Side-chain substitutions in a minibinder against a PTS EIIA type-1 domain-containing protein

The starting design is a 91-residue minibinder that lays its first helix across the target, a PTS EIIA type-1 domain-containing protein from Paenibacillaceae. Nothing here is tested by assay: all structures and effects on binding are model predictions.

Target sequence: MFQKRLSRMLGVSHSVAVAAPVSGRLIPLREVKDEVFSRGFMGEGVAIDPSDGYVVAPISGKVTHVIDTKHALVIEHSTGLQFLIHIGIDTVDLKGEGFLVLVKAGDTLLEGQVIMKFDLHNIRKAGYPAFVLITAIGERLIDYVECEYREVHMAEPDVFRIVLK

Starting binder sequence: MHIYTRDILLDKLEIGSLVLYINLKQDAEERGETSEEVYREVFDRARERGREILDRIMEAGGDRVALSEEQERGLEEAMEELAEEIAAKVL

Modelled complex:
Amino acid sequence: MFQKRLSRMLGVSHSVAVAAPVSGRLIPLREVKDEVFSRGFMGEGVAIDPSDGYVVAPISGKVTHVIDTKHALVIEHSTGLQFLIHIGIDTVDLKGEGFLVLVKAGDTLLEGQVIMKFDLHNIRKAGYPAFVLITAIGERLIDYVECEYREVHMAEPDVFRIVLK
Amino acid sequence: MHIYTRDILLDKLEIGSLVLYINLKQDAEERGETSEEVYREVFDRARERGREILDRIMEAGGDRVALSEEQERGLEEAMEELAEEIAAKVL
Repeated sequence: MFQKRLSRMLGVSHSVAVAAPVSGRLIPLREVKDEVFSRGFMGEGVAIDPSDGYVVAPISGKVTHVIDTKHALVIEHSTGLQFLIHIGIDTVDLKGEGFLVLVKAGDTLLEGQVIMKFDLHNIRKAGYPAFVLITAIGERLIDYVECEYREVHMAEPDVFRIVLK
Repeated sequence: MHIYTRDILLDKLEIGSLVLYINLKQDAEERGETSEEVYREVFDRARERGREILDRIMEAGGDRVALSEEQERGLEEAMEELAEEIAAKVL
């Protein structure tokens, strides 16, 4: 779409800037070895290969869901997008061991607020990939994901963007 | 081929149902619909049917099942078709 590309080049595009929820290396979601995530069934976004187990809110919003085994939660942004933050691949099998969620459904969060901790060593020792997955849900709202894949630090602002239709 | 435990499949179905619920709710709000209770019922029904599908998949396999890449795509497609079917019944 020529007008959308021109607007983006001029800095007038409609997008949601997303902060790094965890320190590590950004990688394309399509490279994660889990078909459900890599094919976009759980939304569009990125993964981080983490270097530490402290997780912050990547956007300001309201917690709508916390998964019972504490490996995932959802935050609703003011645009109506909902962001899934999911720790690891198949980590539900750890049955909550090594996961701590510091917030609950209904809480209002500020970008950069610490929301979860996880035991990175325990995940890797148990043999699970520890990728932190950040996906946006809102099929009708999302045009595409814009990301420069690089090393990031927890709470670093604007490390990728959800570009809106 | 990917080896799944019951807990992994259930987690994918529950998170997938949540994703479908979120998308359906956003669609409804775009059309001016406001009944949260209807969409929550759709979500609950989608989860119930997903668990029934899971129970049939796991019936012969105990706690583990091996799915080919084709079967994994089939599971994803079945979840999407379920959401569309449920949305049509609500509308």

At one end of the interface, binder Thr5, Asp7 and Ile8 meet the target's Asp90, Asp93 and Lys95. Along the first helix, binder Lys12 pairs with target Asp34, while Ile15, Val19 and Ile22 cover a patch formed by the target's Met42, Ile67, Gln82 and Ile137. At the far end, binder Asp27 and Glu30 form salt bridges with target Arg140. The binder's third helix lies alongside, with Glu76 against target Arg39 and Glu80 against target Phe41.

Each design is made from, and compared with, the best so far, called the reference. All substitutions are in the binder.

Design 1. I8F with E72K is predicted to weaken binding. In the first helix, Ile8 rests on target Asp90 and Asp93, whereas the larger Phe keeps only Asp90. Glu72, in the third helix, has no steady partner, and Lys forms a salt bridge with target Glu35. Binder Asn23 also loses its hydrogen bond to the target's Gly138 backbone. The new charge pair evidently does not offset the losses, though neither substitution can be blamed individually.

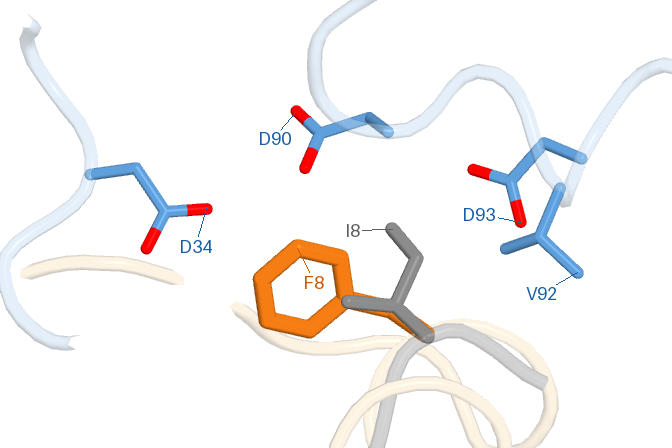
I8F near target Asp90, Val92 and Asp93, with the old side chain gray, the new one orange and target residues blue. Here and below, any dashes link polar atoms that lie close in one sampled model; a bond that most other predictions lack is treated as absent in the text.

Design 2. I15L with E76D is predicted to be tolerated, with no clear gain. Leu15 packs against target Met42 and Ile67 just as Ile does, so this hydrophobic site appears to accept either shape. The shorter Asp76 keeps the salt bridge with target Arg39 but no longer packs against it. The starting design remains the reference.

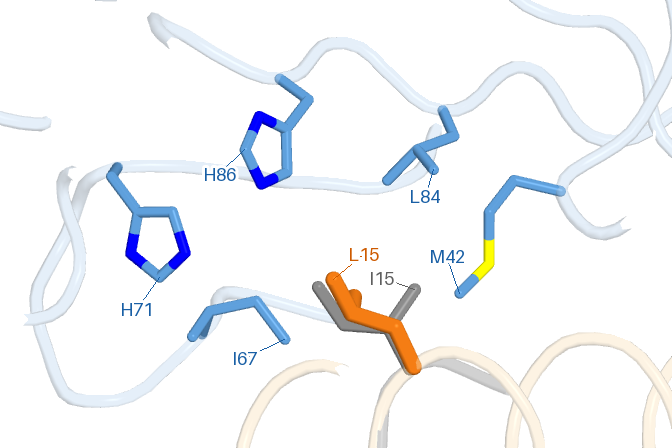
I15L among target Met42, Ile67, His71, Leu84 and His86.

Design 3. V19L is expected to hurt. Val19 sits in the middle of the first helix against target Met42 and Ile137. With Leu, the complex cannot be modelled confidently, so its contacts are unknown. One possibility is that the site fits Val closely and has no room for a longer side chain.

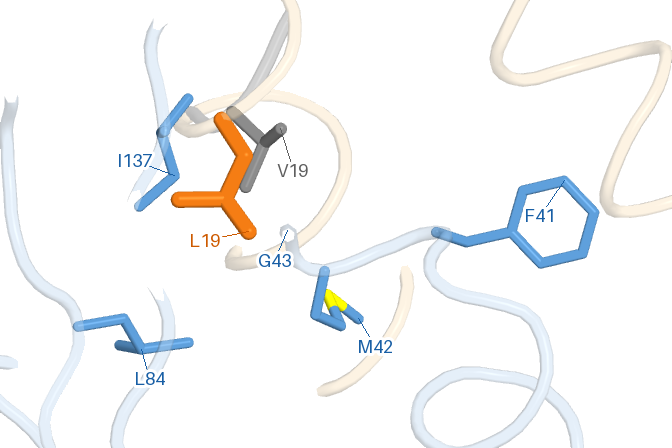
V19L near target Phe41, Met42, Leu84 and Ile137.

Design 4. With E80R, the modelled interface improves, and this design becomes the reference. Glu80 packs on target Phe41, while Arg only grazes the ring, so local packing does not explain the gain. Elsewhere, binder Tyr39 comes to rest on target Thr64 and Gln82 and hydrogen-bonds to the latter. Replacing an acid with a base may also suit a target surface rich in carboxylates.

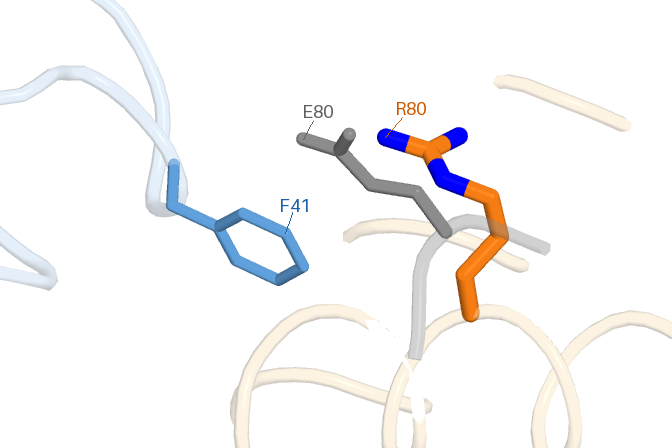
E80R beside target Phe41.

Design 5. E69P with E76A is computed to be favorable, and both substitutions enter the reference. Glu69 lies close to the like-charged target Glu35; Pro packs against that residue, presumably relieving repulsion. Ala76 gives up the salt bridge with target Arg39 but keeps the contact Glu76 now makes with Phe41. Binder His2 gains packing on target Asp34 and Asp90, and binder Lys12 on target Val36, while the Tyr39 contacts disappear. How the benefit divides between the substitutions is unresolved.

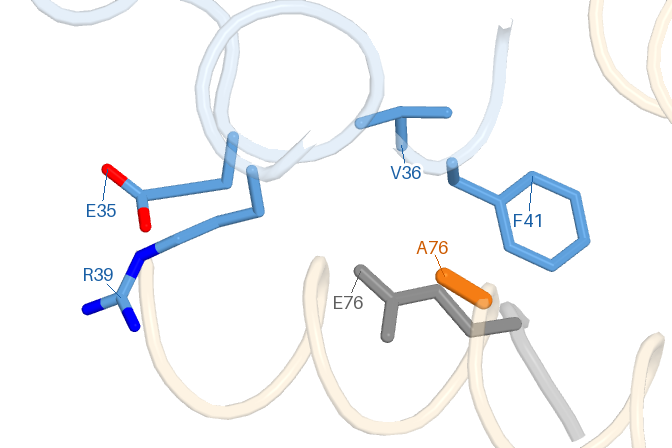
E76A near target Glu35, Val36, Arg39 and Phe41.

Design 6. Y4N with D27I is predicted to be severely damaging. Tyr4, in the binder's first strand, only brushes target Asp34 and Val36, and Asn makes no lasting contact. Ile27 still packs on target Arg140 but cannot form the salt bridge. Binder His2, Lys12 and Glu72 lose packing on target Asp34, Phe37 and Glu35, respectively. These losses cluster near position 4, suggesting that Tyr supports this region, although the paired change cannot establish that.

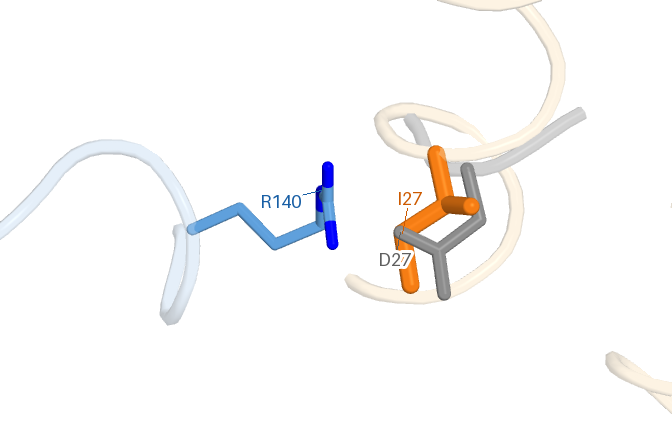
D27I beside target Arg140.

Design 7. The modelled interface deteriorates with G16W and R73E. Gly16 scarcely reaches target Met42, whereas Trp packs on both Met42 and Phe41. Position 73 faces opposite charges on the target: Arg pairs with Glu35 and lies near Arg39, and Glu reverses the attraction and the repulsion. Binder His2 loses target Asp34, and binder Lys12 loses target Phe37. The bulky Trp may displace its neighbors, or Glu35 may be the more valuable partner.

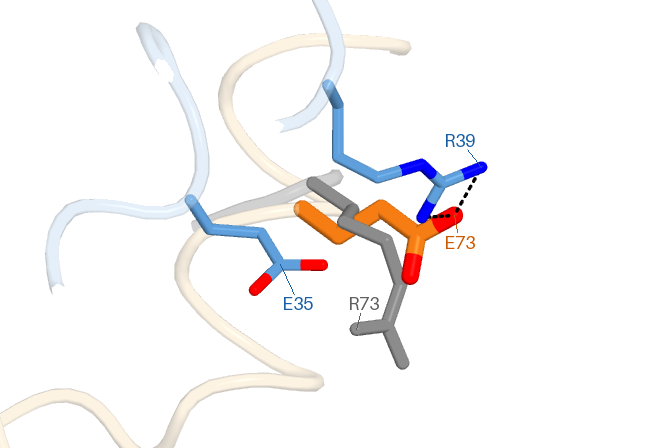
R73E with target Glu35 and Arg39.

Design 8. H2R with A76L is computed to be unfavorable. His2 packs on target Asp34 and Asp90 and hydrogen-bonds to Asp90; Arg replaces this with salt bridges to both. Leu76 adds target Val36 to the Phe41 contact made by Ala, but binder Lys12 loses its packing on target Phe37. The new contacts look chemically suitable, so they do not explain the result, though either larger side chain could disturb a close fit.

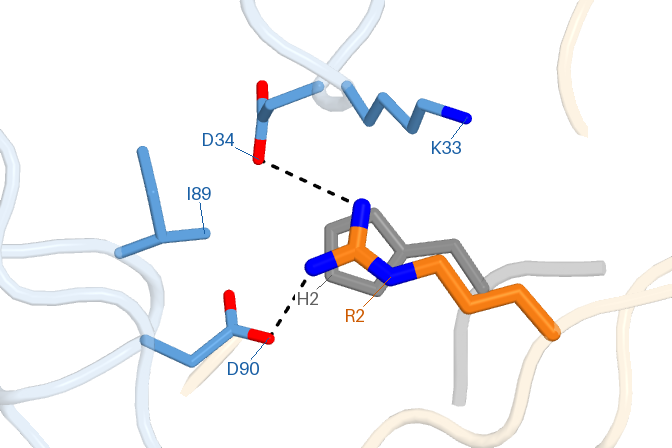
H2R near target Lys33, Asp34, Ile89 and Asp90.

Design 9. L18F with E30A leaves predicted binding about the same, and the reference stands. Phe18 moves from Leu's partner, target His65, to Val74 and Gln82. Ala30 touches target Arg140 without the salt bridge. Binder Asp7 gains packing on target Val92, and binder Asp11 and Glu14 gain hydrogen bonds to target His86 and His65. A salt bridge that binder Arg80 makes with target Glu139 in the reference is lost. These exchanges appear to balance.

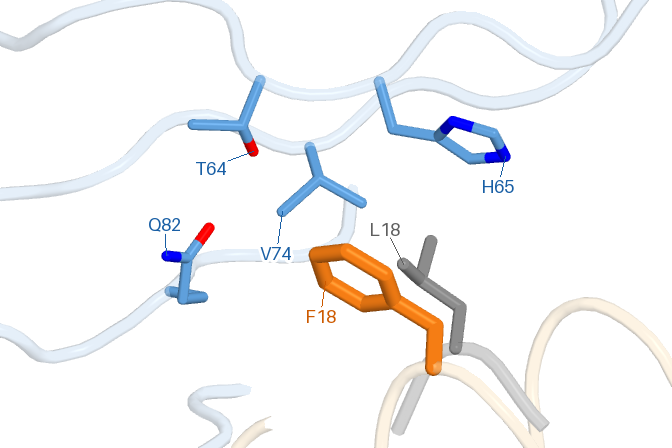
L18F near target Thr64, His65, Val74 and Gln82.

Design 10. Q26Y is expected neither to help nor to hurt, and is not retained. Gln26, late in the first helix, hydrogen-bonds to the backbone of target Gly80. Tyr keeps that bond, adds others to the Gln82 and Ile137 backbone, and packs on Ile137, Gly138 and Leu141. The richer set of contacts brings no clear advantage.

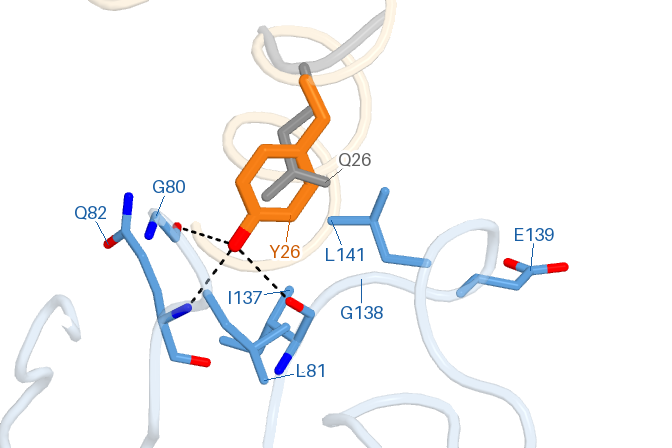
Q26Y among target Gly80, Gln82, Ile137, Gly138 and Leu141.

Design 11. L20I with Q26R is computed to be neutral, leaving the reference unchanged. Neither Leu nor Ile at position 20 holds a steady contact with the target. Arg26 gives up the bond to target Gly80 and leans on Leu141. Since Gln, Tyr and Arg fare alike despite different contacts, position 26 seems permissive.

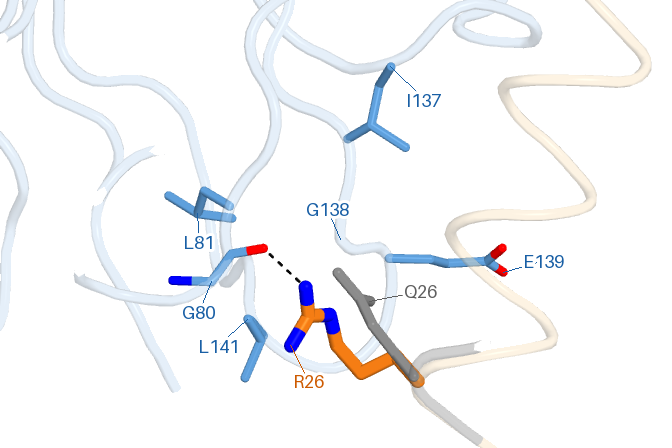
Q26R near target Gly80, Ile137 and Leu141.

Design 12. I8M with E72A is predicted to weaken binding greatly. Met8 keeps target Asp90 and Asp93 but loses the contact Ile makes with Val92. Glu72 now packs on target Glu35, despite lying near the like-charged Asp34, and Ala has no steady partner. Binder His2 loses its packing on both Asp34 and Asp90, while binder Lys12 loses target Val36 and gains a salt bridge with Asp90. As in design 1, positions 8 and 72 change together, so their effects cannot be separated.

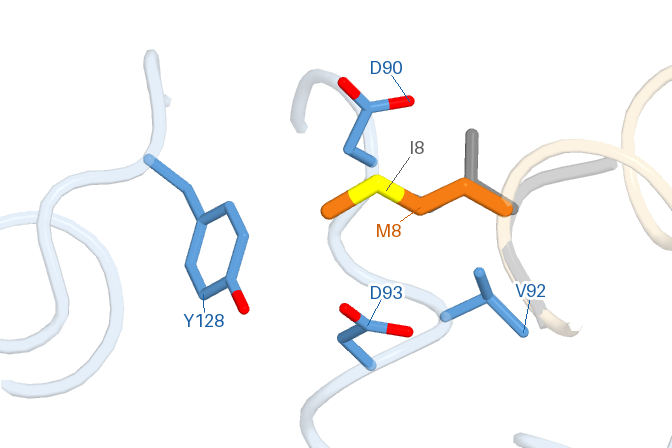
I8M near target Asp90, Val92, Asp93 and Tyr128.

Design 13. D27N with E30R is predicted to be tolerated, without displacing the reference. Both salt bridges to target Arg140 disappear. Asn27 hydrogen-bonds to it and keeps the packing, and Arg30 lies against it despite the shared charge. These ion pairs therefore seem to contribute little, perhaps because water screens them. Their loss alone is unlikely to account for design 6.

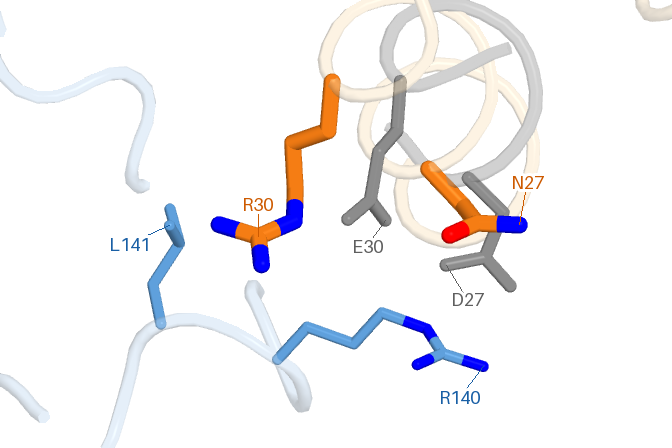
D27N and E30R beside target Arg140 and Leu141.

Design 14. With E30Y and R80M, the modelled interface is about as good as before, and neither is kept. Tyr30 replaces the salt bridge to target Arg140 with packing. Met80 trades the salt bridge to target Glu139 for contact with Phe41, and binder Ala76 reaches target Val36. The gain in design 4 may thus owe more to removing Glu than to adding a positive charge.

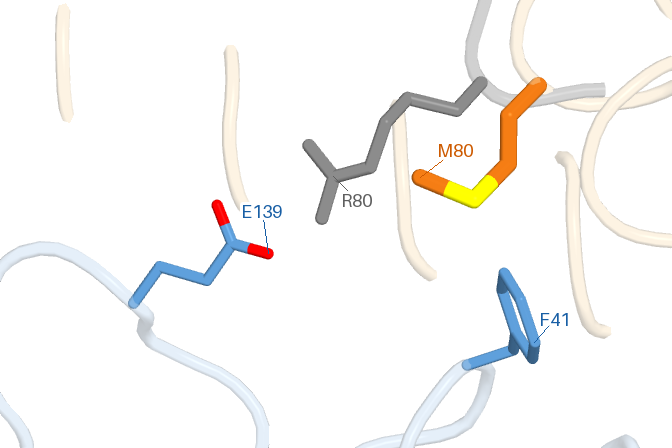
R80M with target Phe41 and Glu139.

Design 15. D7Y with V38K is predicted to be advantageous, and the pair is carried into the reference. Asp7 pairs with target Lys95 but also lies near the like-charged Asp93. Tyr removes that opposition and packs on Lys95, whose long aliphatic chain suits an aromatic ring. Position 38, in the second helix, has no steady target contact as Val or Lys, and binder Ala76 gains target Val36. The contacts point to Tyr7, but an indirect contribution from Lys38 is not excluded.

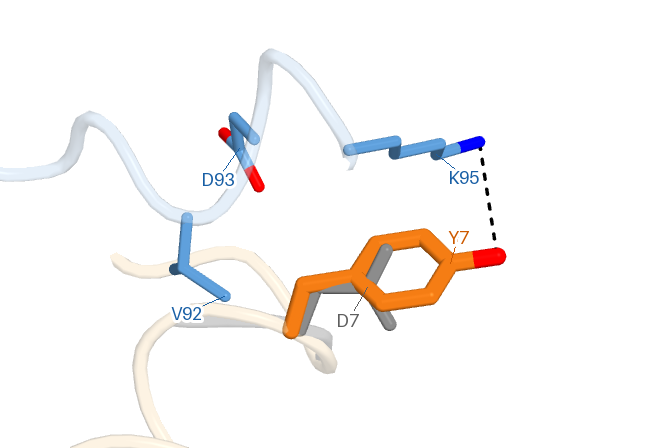
D7Y near target Val92, Asp93 and Lys95.

Design 16. T34S has no clear predicted effect and is not adopted. This binder loop position makes no stable contact with the target as either Thr or Ser. Binder Glu14 gains a hydrogen bond to target His65, without evident benefit.

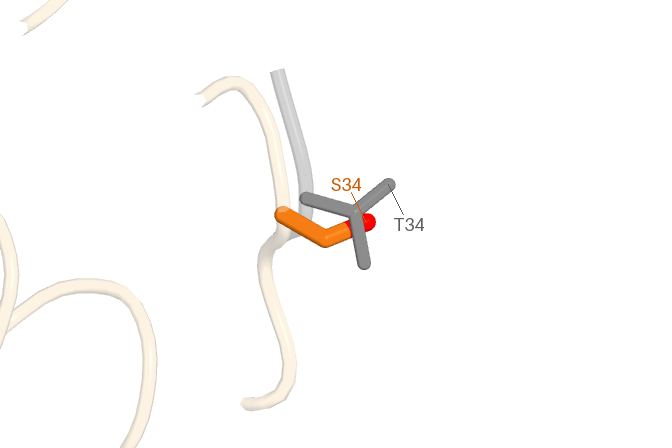
T34S, with no target residue close enough to be drawn.

Design 17. E72G is expected to hurt badly. Glu72 packs on target Glu35 and hydrogen-bonds to its backbone, whereas Gly hardly touches it. Binder His2 loses packing on target Asp34 and Asp90, and binder Lys12 on target Phe37. This single substitution isolates position 72 as important. Gly may also loosen the helix, but the poor results of the Ala and Lys designs are consistent with a need for Glu's own contacts, despite the nearby Asp34.

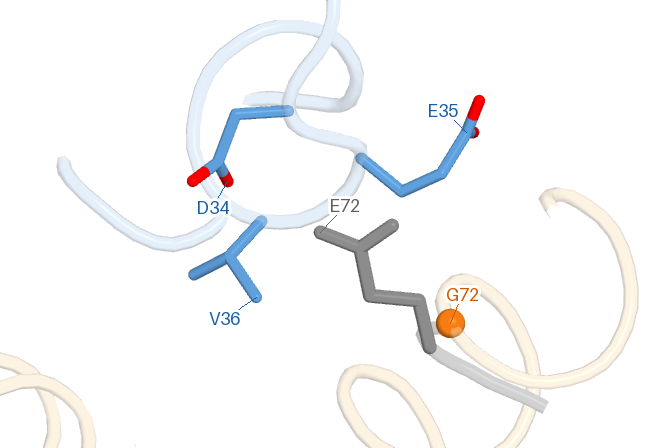
E72G beside target Asp34, Glu35 and Val36.

Design 18. D27A with S35D is computed to make little difference, so the reference is kept. Ala27 touches target Arg140 without a salt bridge, and loop position 35 has no steady target partner as Ser or Asp. Binder Tyr7 gains packing on target Val92, and binder Asp11 a hydrogen bond to target His86. Again, the charge at position 27 appears dispensable.

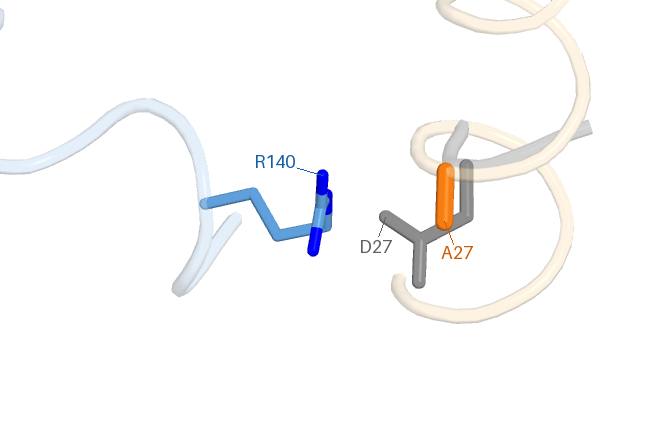
D27A beside target Arg140.

The best design overall is design 15, which carries D7Y, V38K, E69P, E76A and E80R. Its interface is modelled with confidence, and it is predicted to bind far better than the starting design.

Final binder sequence: MHIYTRYILLDKLEIGSLVLYINLKQDAEERGETSEEKYREVFDRARERGREILDRIMEAGGDRVALSPEQERGLAEAMRELAEEIAAKVL

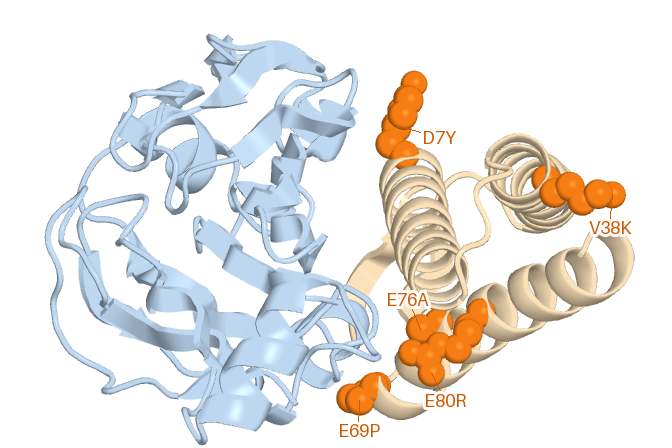
The final complex, with the target pale blue, the binder pale orange and side chains that differ from the start as orange spheres.

For this target, the predictions favor a first helix with compact hydrophobic side chains against the Met42 and Ile137 patch: Ile or Leu at binder position 15, and Val rather than Leu at 19. Binder Ile22 extends this face, and Thr5, Asp11 and Asn23 supply hydrogen bonds, though none of these is varied.

The target's stretch from Asp34 to Phe37 appears especially sensitive. Binder Glu72 holds the Glu35 backbone, and most of the poorer designs lose packing that binder His2 or Lys12 makes here. The predictions favor keeping these residues and, less certainly, Tyr4, Ile8, Gly16 and Arg73, whose replacements fare poorly only in paired substitutions.

They also favor removing acids that lie near target carboxylates without anchoring the binder, with Tyr at position 7 and Pro at 69, alongside a small Ala at 76 and Arg or Met at 80. Binder positions 26, 27 and 30, near the target's Arg140 loop, accept varied side chains and offer no clear gain. The main things to avoid are stripping away Glu72, enlarging Val19, and assuming that an extra salt bridge or a bulkier side chain will strengthen predicted binding.